Designing a minibinder against an antibiotic biosynthesis monooxygenase

A valine on a helix studded with glutamates offers a small nonpolar spot on an otherwise largely polar surface. It belongs to the target, an antibiotic biosynthesis monooxygenase from Micrococcales, which an 86-residue minibinder approaches with its second and third helices. All structures and outcomes here are predicted by a model, and none has been checked by experiment.

Target sequence: MEAIDVSVYTLGIWLVHPGRENDFVQAWRDLARKTQEDFPHAKAVLMHDHDVPNRFISTGPWESLEQAEVWRASEMFKQSMEGMREMLEHFEARTLDEAASIG

Starting binder sequence: SRTPEELFDEAIRLLAEASDKGLAKRLERLVRESARRNAELGEKFRASGGEPDDLAAYLDSLEDLITLLKAFIRLMKRKQAEEAAQ

Backbone model:
Amino acid sequence: MEAIDVSVYTLGIWLVHPGRENDFVQAWRDLARKTQEDFPHAKAVLMHDHDVPNRFISTGPWESLEQAEVWRASEMFKQSMEGMREMLEHFEARTLDEAASIG
Amino acid sequence: SRTPEELFDEAIRLLAEASDKGLAKRLERLVRESARRNAELGEKFRASGGEPDDLAAYLDSLEDLITLLKAFIRLMKRKQAEEAAQ
């Protein structure tokens, strides 16, 4: 039986002002909770960069490119990002297609 | 359709046709929130007598709304095509 292919991922790269990491993690959790209110099947993980103490990377699969686009264009996402701005030195976002995998 | 009004009208038609009413309702809320914010910023720009910062905020919100509407329309059409194929 062929596994369901989830080909679209969002990626966030978060550089946080030193000392604000715990505040940021809580704000990210709030963003994730709000996202699940509108996209109940949404999944994501926030990862702390082992080598760069104030850098975090988030990623999660989306059912389609269009759902990821609606989410990122939403007022909720825009307001969440605005609320986190003072905690962040830098933020980058990507929407990615799977190019290859090994199994 | 290219104008924001045409995009909004198409989105409303697709909402009325959606079989997944829960998804459609959640996505409609997102579109209406963005549209409400755009309307608020447009009114603020007009009430200010055309202040440049208010214009910039209005245009930014309009660009966001157009992007959202286009993504919403593509999503709903994909769902309709998937349902027709089942």

At the start, binder helix 2 lies against target D38, F39, P40 and E75, while helix 3 follows the target from S64 to K78, passing over that valine, V70. Every mutation is in the binder, and each variant is compared with the reference, the best design up to that point.

What does R to Y at position 78, in helix 3, do? Computed binding drops sharply. The arginine touches target S64 and forms a salt bridge with target E66, whereas the tyrosine variant cannot be placed reliably. A flexible, positive side chain probably suits this acidic spot better than a neutral ring.

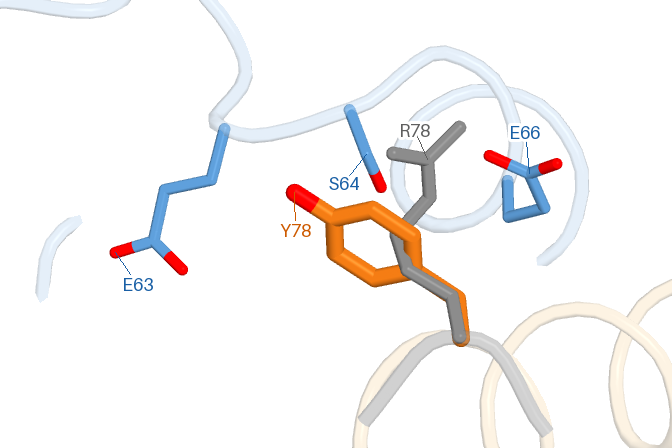
R to Y at position 78, with the old side chain in gray, the new one in orange, and target E63, S64 and E66 in blue. These views use one predicted model apiece and draw its polar contacts as dashes; some don't hold up in repeat predictions, and the text doesn't count them.

How does F to V at position 72, in the same helix, fare? It ranks far better and becomes the reference. The phenylalanine only grazes target V70, but the valine settles against it. Binder L75 also reaches V70 and binder D64 rests against target K78, although binder L27 and L30 lose target F39. The smaller side chain may let helix 3 sit more snugly.

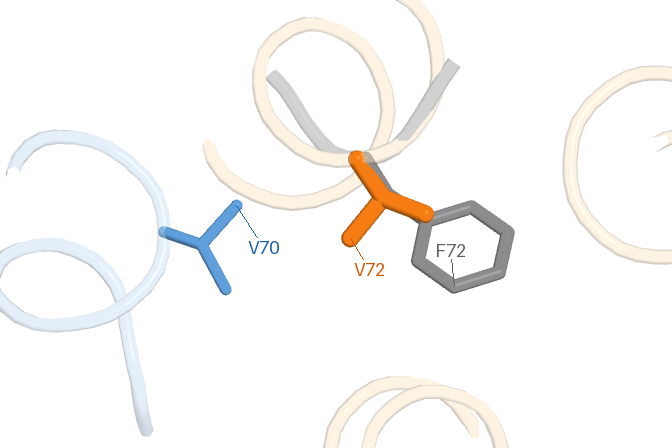
F to V at position 72, beside target V70.

What follows from A to Q at position 71, in helix 3, together with Q to K at position 86, at the chain's end? The pair is strongly disfavored by the calculation. The alanine lies against target E69 and V70, while residue 86 has no lasting partner. The variant yields no trustworthy complex, and although crowding at 71 is plausible, the two effects cannot be separated.

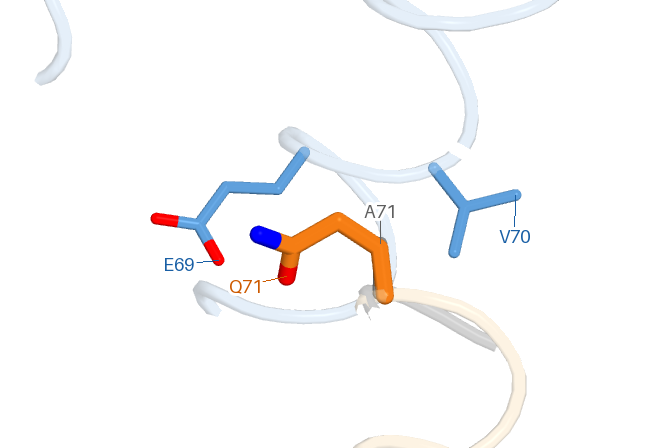
A to Q at position 71, with target E69 and V70.

Does R to Q at position 74, in helix 3, help or hurt? It is expected to hurt. The arginine's salt bridge with target E69 gives way to simple contact with target E66, and binder E33 loses touch with target E75. A neutral amide seems a poor substitute for a positive charge beside these glutamates.

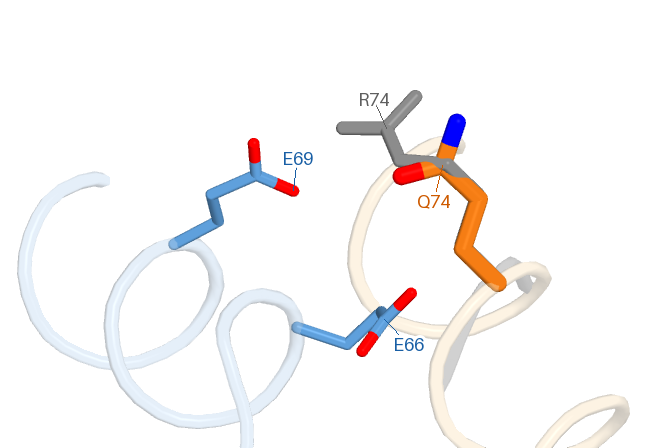
R to Q at position 74, with target E66 and E69.

Over in helix 2, what comes of L to R at position 30? The variant ranks worse. The leucine rests against target D38, and the arginine makes a salt bridge with it, but binder E33 parts from target E75 and binder L68 from target V70. The new charge pair apparently does not repay the disturbed packing.

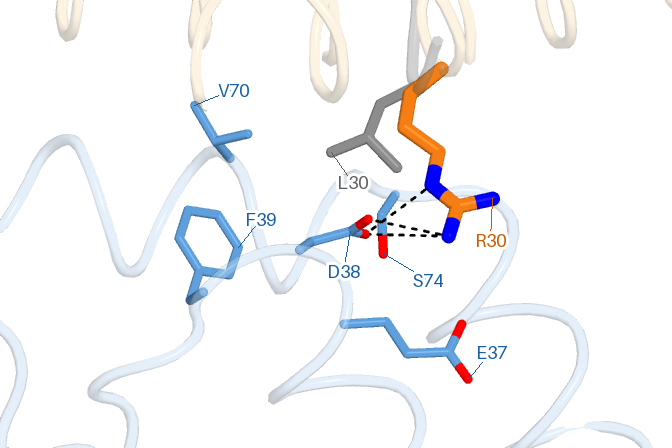
L to R at position 30, among target E37, D38, F39, V70 and S74.

Where does D to Q at position 64, in helix 3, rank? It comes out about level, so the aspartate stays. The glutamine gives up a salt bridge with target K78 but still touches it, and it meets target A73 with a hydrogen bond to the backbone. Binder D60 takes over the bridge, while binder E33 loses target E75. These gains and losses may roughly cancel.

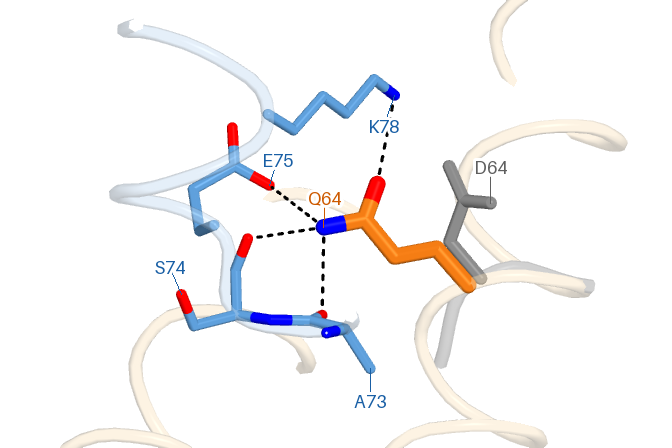
D to Q at position 64, near target A73, S74, E75 and K78.

What about E to N at position 33, in helix 2? Computed binding is essentially unchanged, and the glutamate is kept. It lies against target E75, whereas the shorter asparagine finds no regular partner. A contact between two acids is probably worth little.

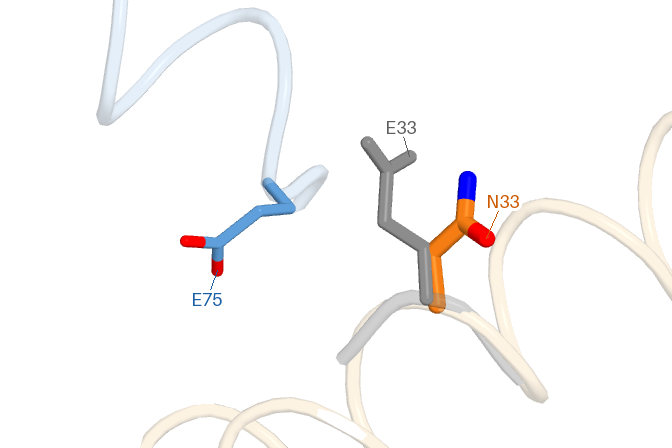
E to N at position 33, with target E75.

How does the model judge L to F at position 75, in helix 3? It finds the variant less likely to bind. Both side chains touch target E66, Q67 and V70, so the contacts do not explain the difference.

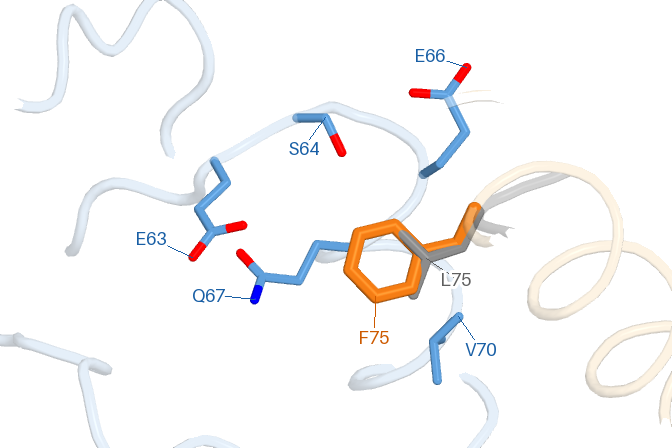
L to F at position 75, with target residues including E66, Q67 and V70.

What happens with A to F at position 71? The variant ranks far worse. Where the alanine fits against target E69 and V70, the phenylalanine leaves the model without a convincing arrangement of the two proteins. The helices probably pass too close here to admit a ring.

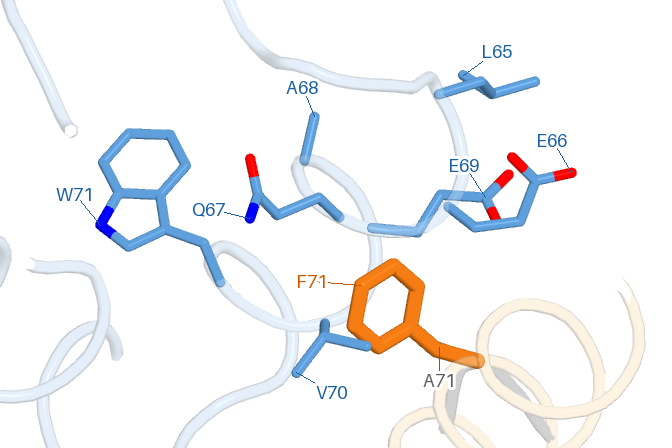
A to F at position 71, laid onto the earlier design's pose, with target L65 through W71.

And R to F at position 26, in helix 2, combined with R to Y at position 78? Computed binding falls steeply. In the reference, binder R26 touches target D38 and P40 and hydrogen bonds to the D38 backbone, while binder R78 pairs with target E66. No dependable complex emerges with both replaced. Since the tyrosine is very damaging alone, the effect at 26 remains unknown.

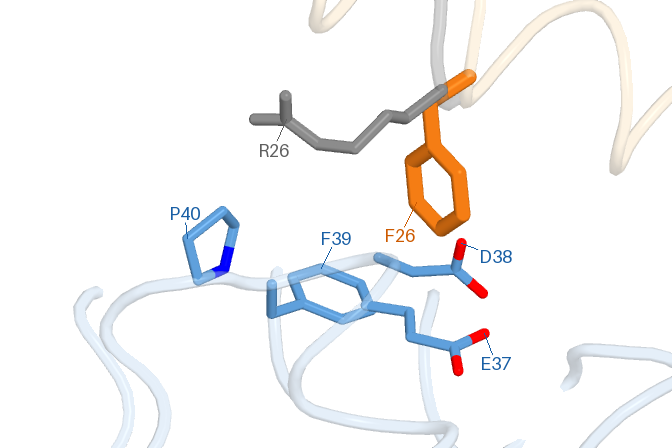
R to F at position 26, with target E37, D38, F39 and P40.

What is the effect of R to V at position 37, in helix 2? It is expected to help and is carried forward. Both residues touch target E75, and the arginine has no salt bridge to give up. A compact side chain may be cheaper to hold still, but the contacts offer no clear reason.

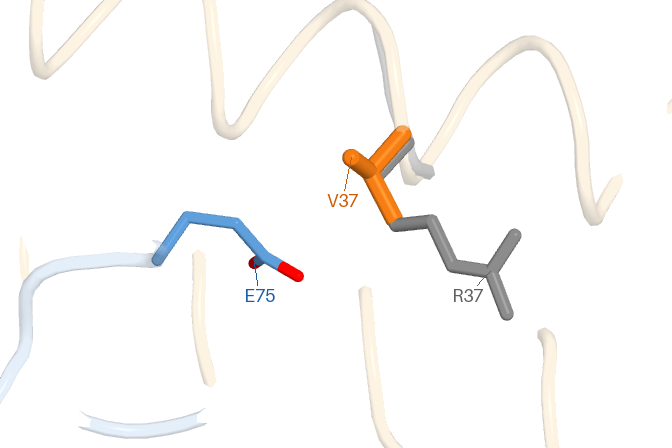
R to V at position 37, beside target E75.

How does Y in place of R at position 29, also in helix 2, compare? It is disfavored by the calculation. The arginine forms a salt bridge with target D38, while the tyrosine makes no persistent contact, and binder R78 slips away from target S64. The lost charge pair is the likely cost.

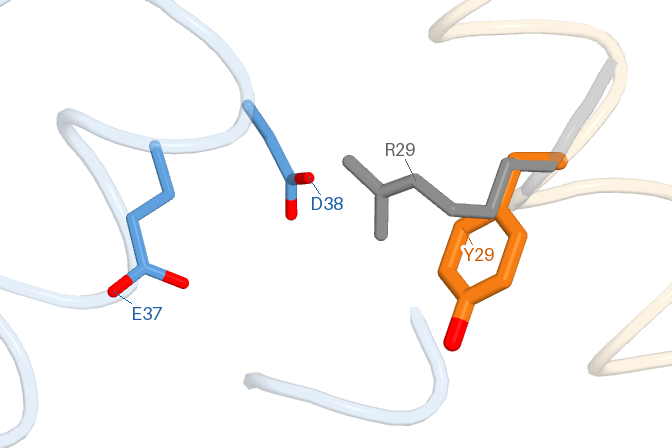
R to Y at position 29, with target E37 and D38.

What do L to E at position 23, in helix 2, and R to K at position 78 do together? The variant ranks better, and both mutations enter the reference. The leucine has no stable target partner, and the glutamate lands near target E63, where like charges would ordinarily repel. The lysine stays positive and touches target S64 and E66, though without the arginine's salt bridge in this structure. These contacts leave the gain unexplained, and neither mutation can take the credit alone.

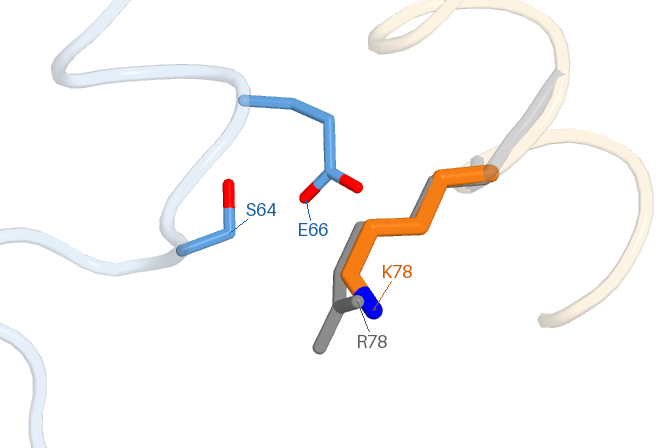
R to K at position 78, with target S64 and E66.

Which way does L to I at position 68, in helix 3, move the prediction? Computed binding goes up, and the isoleucine is kept. Both isomers touch target V70 and A73, but their neighbors shift. Binder D64 and T67 now meet target A73, binder A71 trades target E69 and V70 for E66, and binder V72 leaves V70. Branching closer to the backbone may seat the helix a little differently.

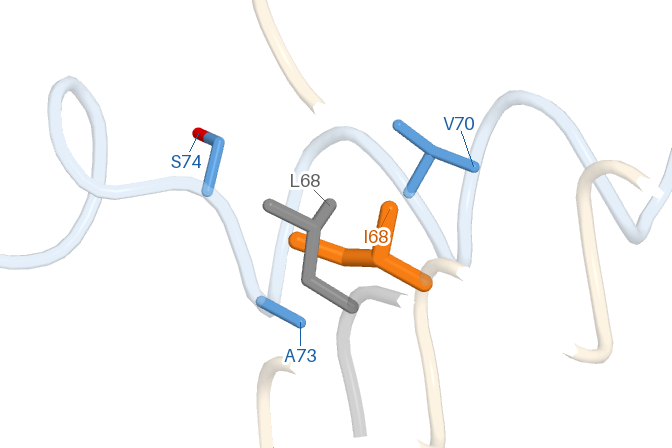
L to I at position 68, with target V70, A73 and S74.

What does L to E at position 30 bring? By the model, this variant is less likely to bind. In the current reference the leucine touches target D38 and, once again, F39. The glutamate exchanges F39 for target V70 and sets a negative charge against D38. With arginine also disfavored, the position appears to prefer a nonpolar side chain.

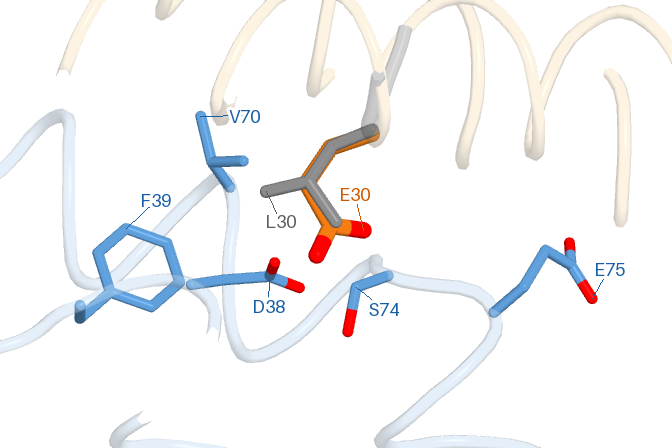
L to E at position 30, among target D38, F39, V70, S74 and E75.

How does V to H at position 37 turn out? It ranks about the same, so the valine remains. The histidine keeps the contact with target E75 and adds a hydrogen bond to it. That bond may do little more than replace bonds to water.

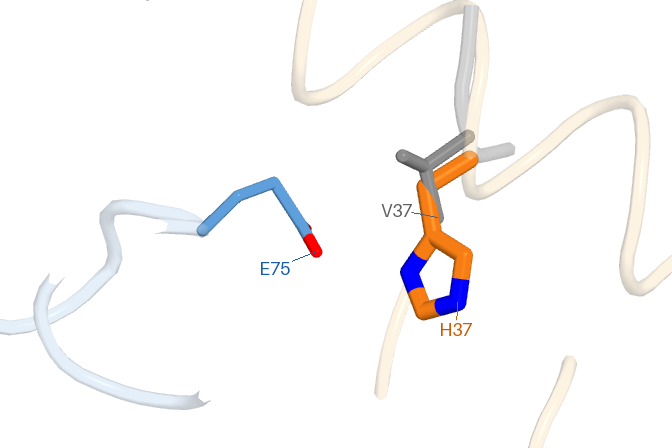
V to H at position 37, beside target E75.

What comes of A to L at position 71? It is expected to hurt badly. The alanine touches target E66, whereas the leucine meets target E69 and V70. Binder V72 regains V70, but binder D64 and T67 lose target A73, and binder R74 loses its salt bridge with target E66. As with phenylalanine, extra bulk here seems to unseat the helix.

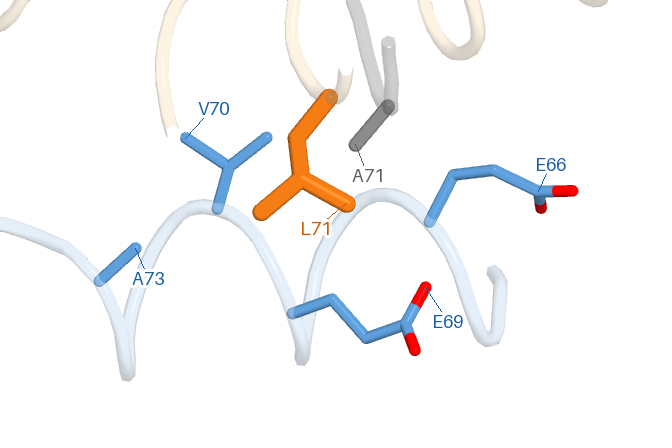
A to L at position 71, with target E66, E69, V70 and A73.

The best design overall carries L to E at position 23, R to V at position 37, L to I at position 68, F to V at position 72 and R to K at position 78. It ranks far better than the start, and its interface is predicted with confidence. In this complex, binder E23 hydrogen bonds to target Q67, and binder K78 does form a salt bridge with target E66.

Final binder sequence: SRTPEELFDEAIRLLAEASDKGEAKRLERLVRESARVNAELGEKFRASGGEPDDLAAYLDSLEDLITILKAVIRLMKKKQAEEAAQ

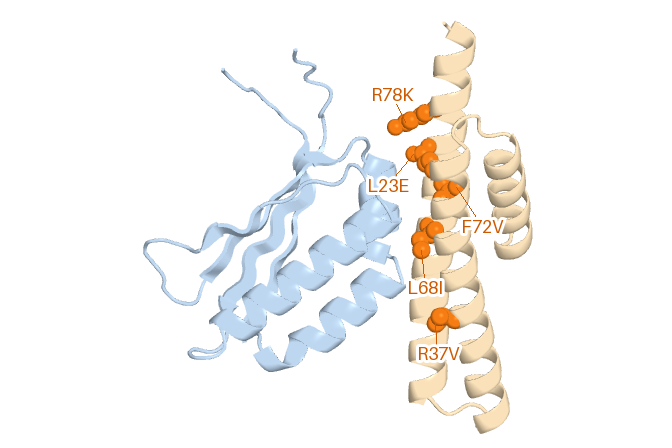
The whole final complex, with the target in pale blue, the binder in pale orange and the side chains that differ from the start as orange spheres.

Against this target, the predictions favor a helix that lies close along target E66, V70 and A73 and presents modest nonpolar side chains: isoleucine at binder position 68, alanine at 71, valine at 72 and leucine at 75. They disfavor bulk at 71 especially strongly, and aromatic rings also rank worse at 72, 75 and 78.

Around that center, the predictions favor positive side chains facing the target's acids, with binder R29 at target D38, binder R74 at target E66 and E69, and lysine or arginine at binder position 78 beside target E66. The neutral replacements tried at these positions all rank worse. Binder position 30 does better with leucine against target D38 and F39 than with either charge. Binder R26 holds the backbone of target D38, though neither it nor E23 is tested alone. Positions 33, 37 and 64 allow more choice, and an added hydrogen bond or salt bridge is, by itself, no reason to expect tighter binding.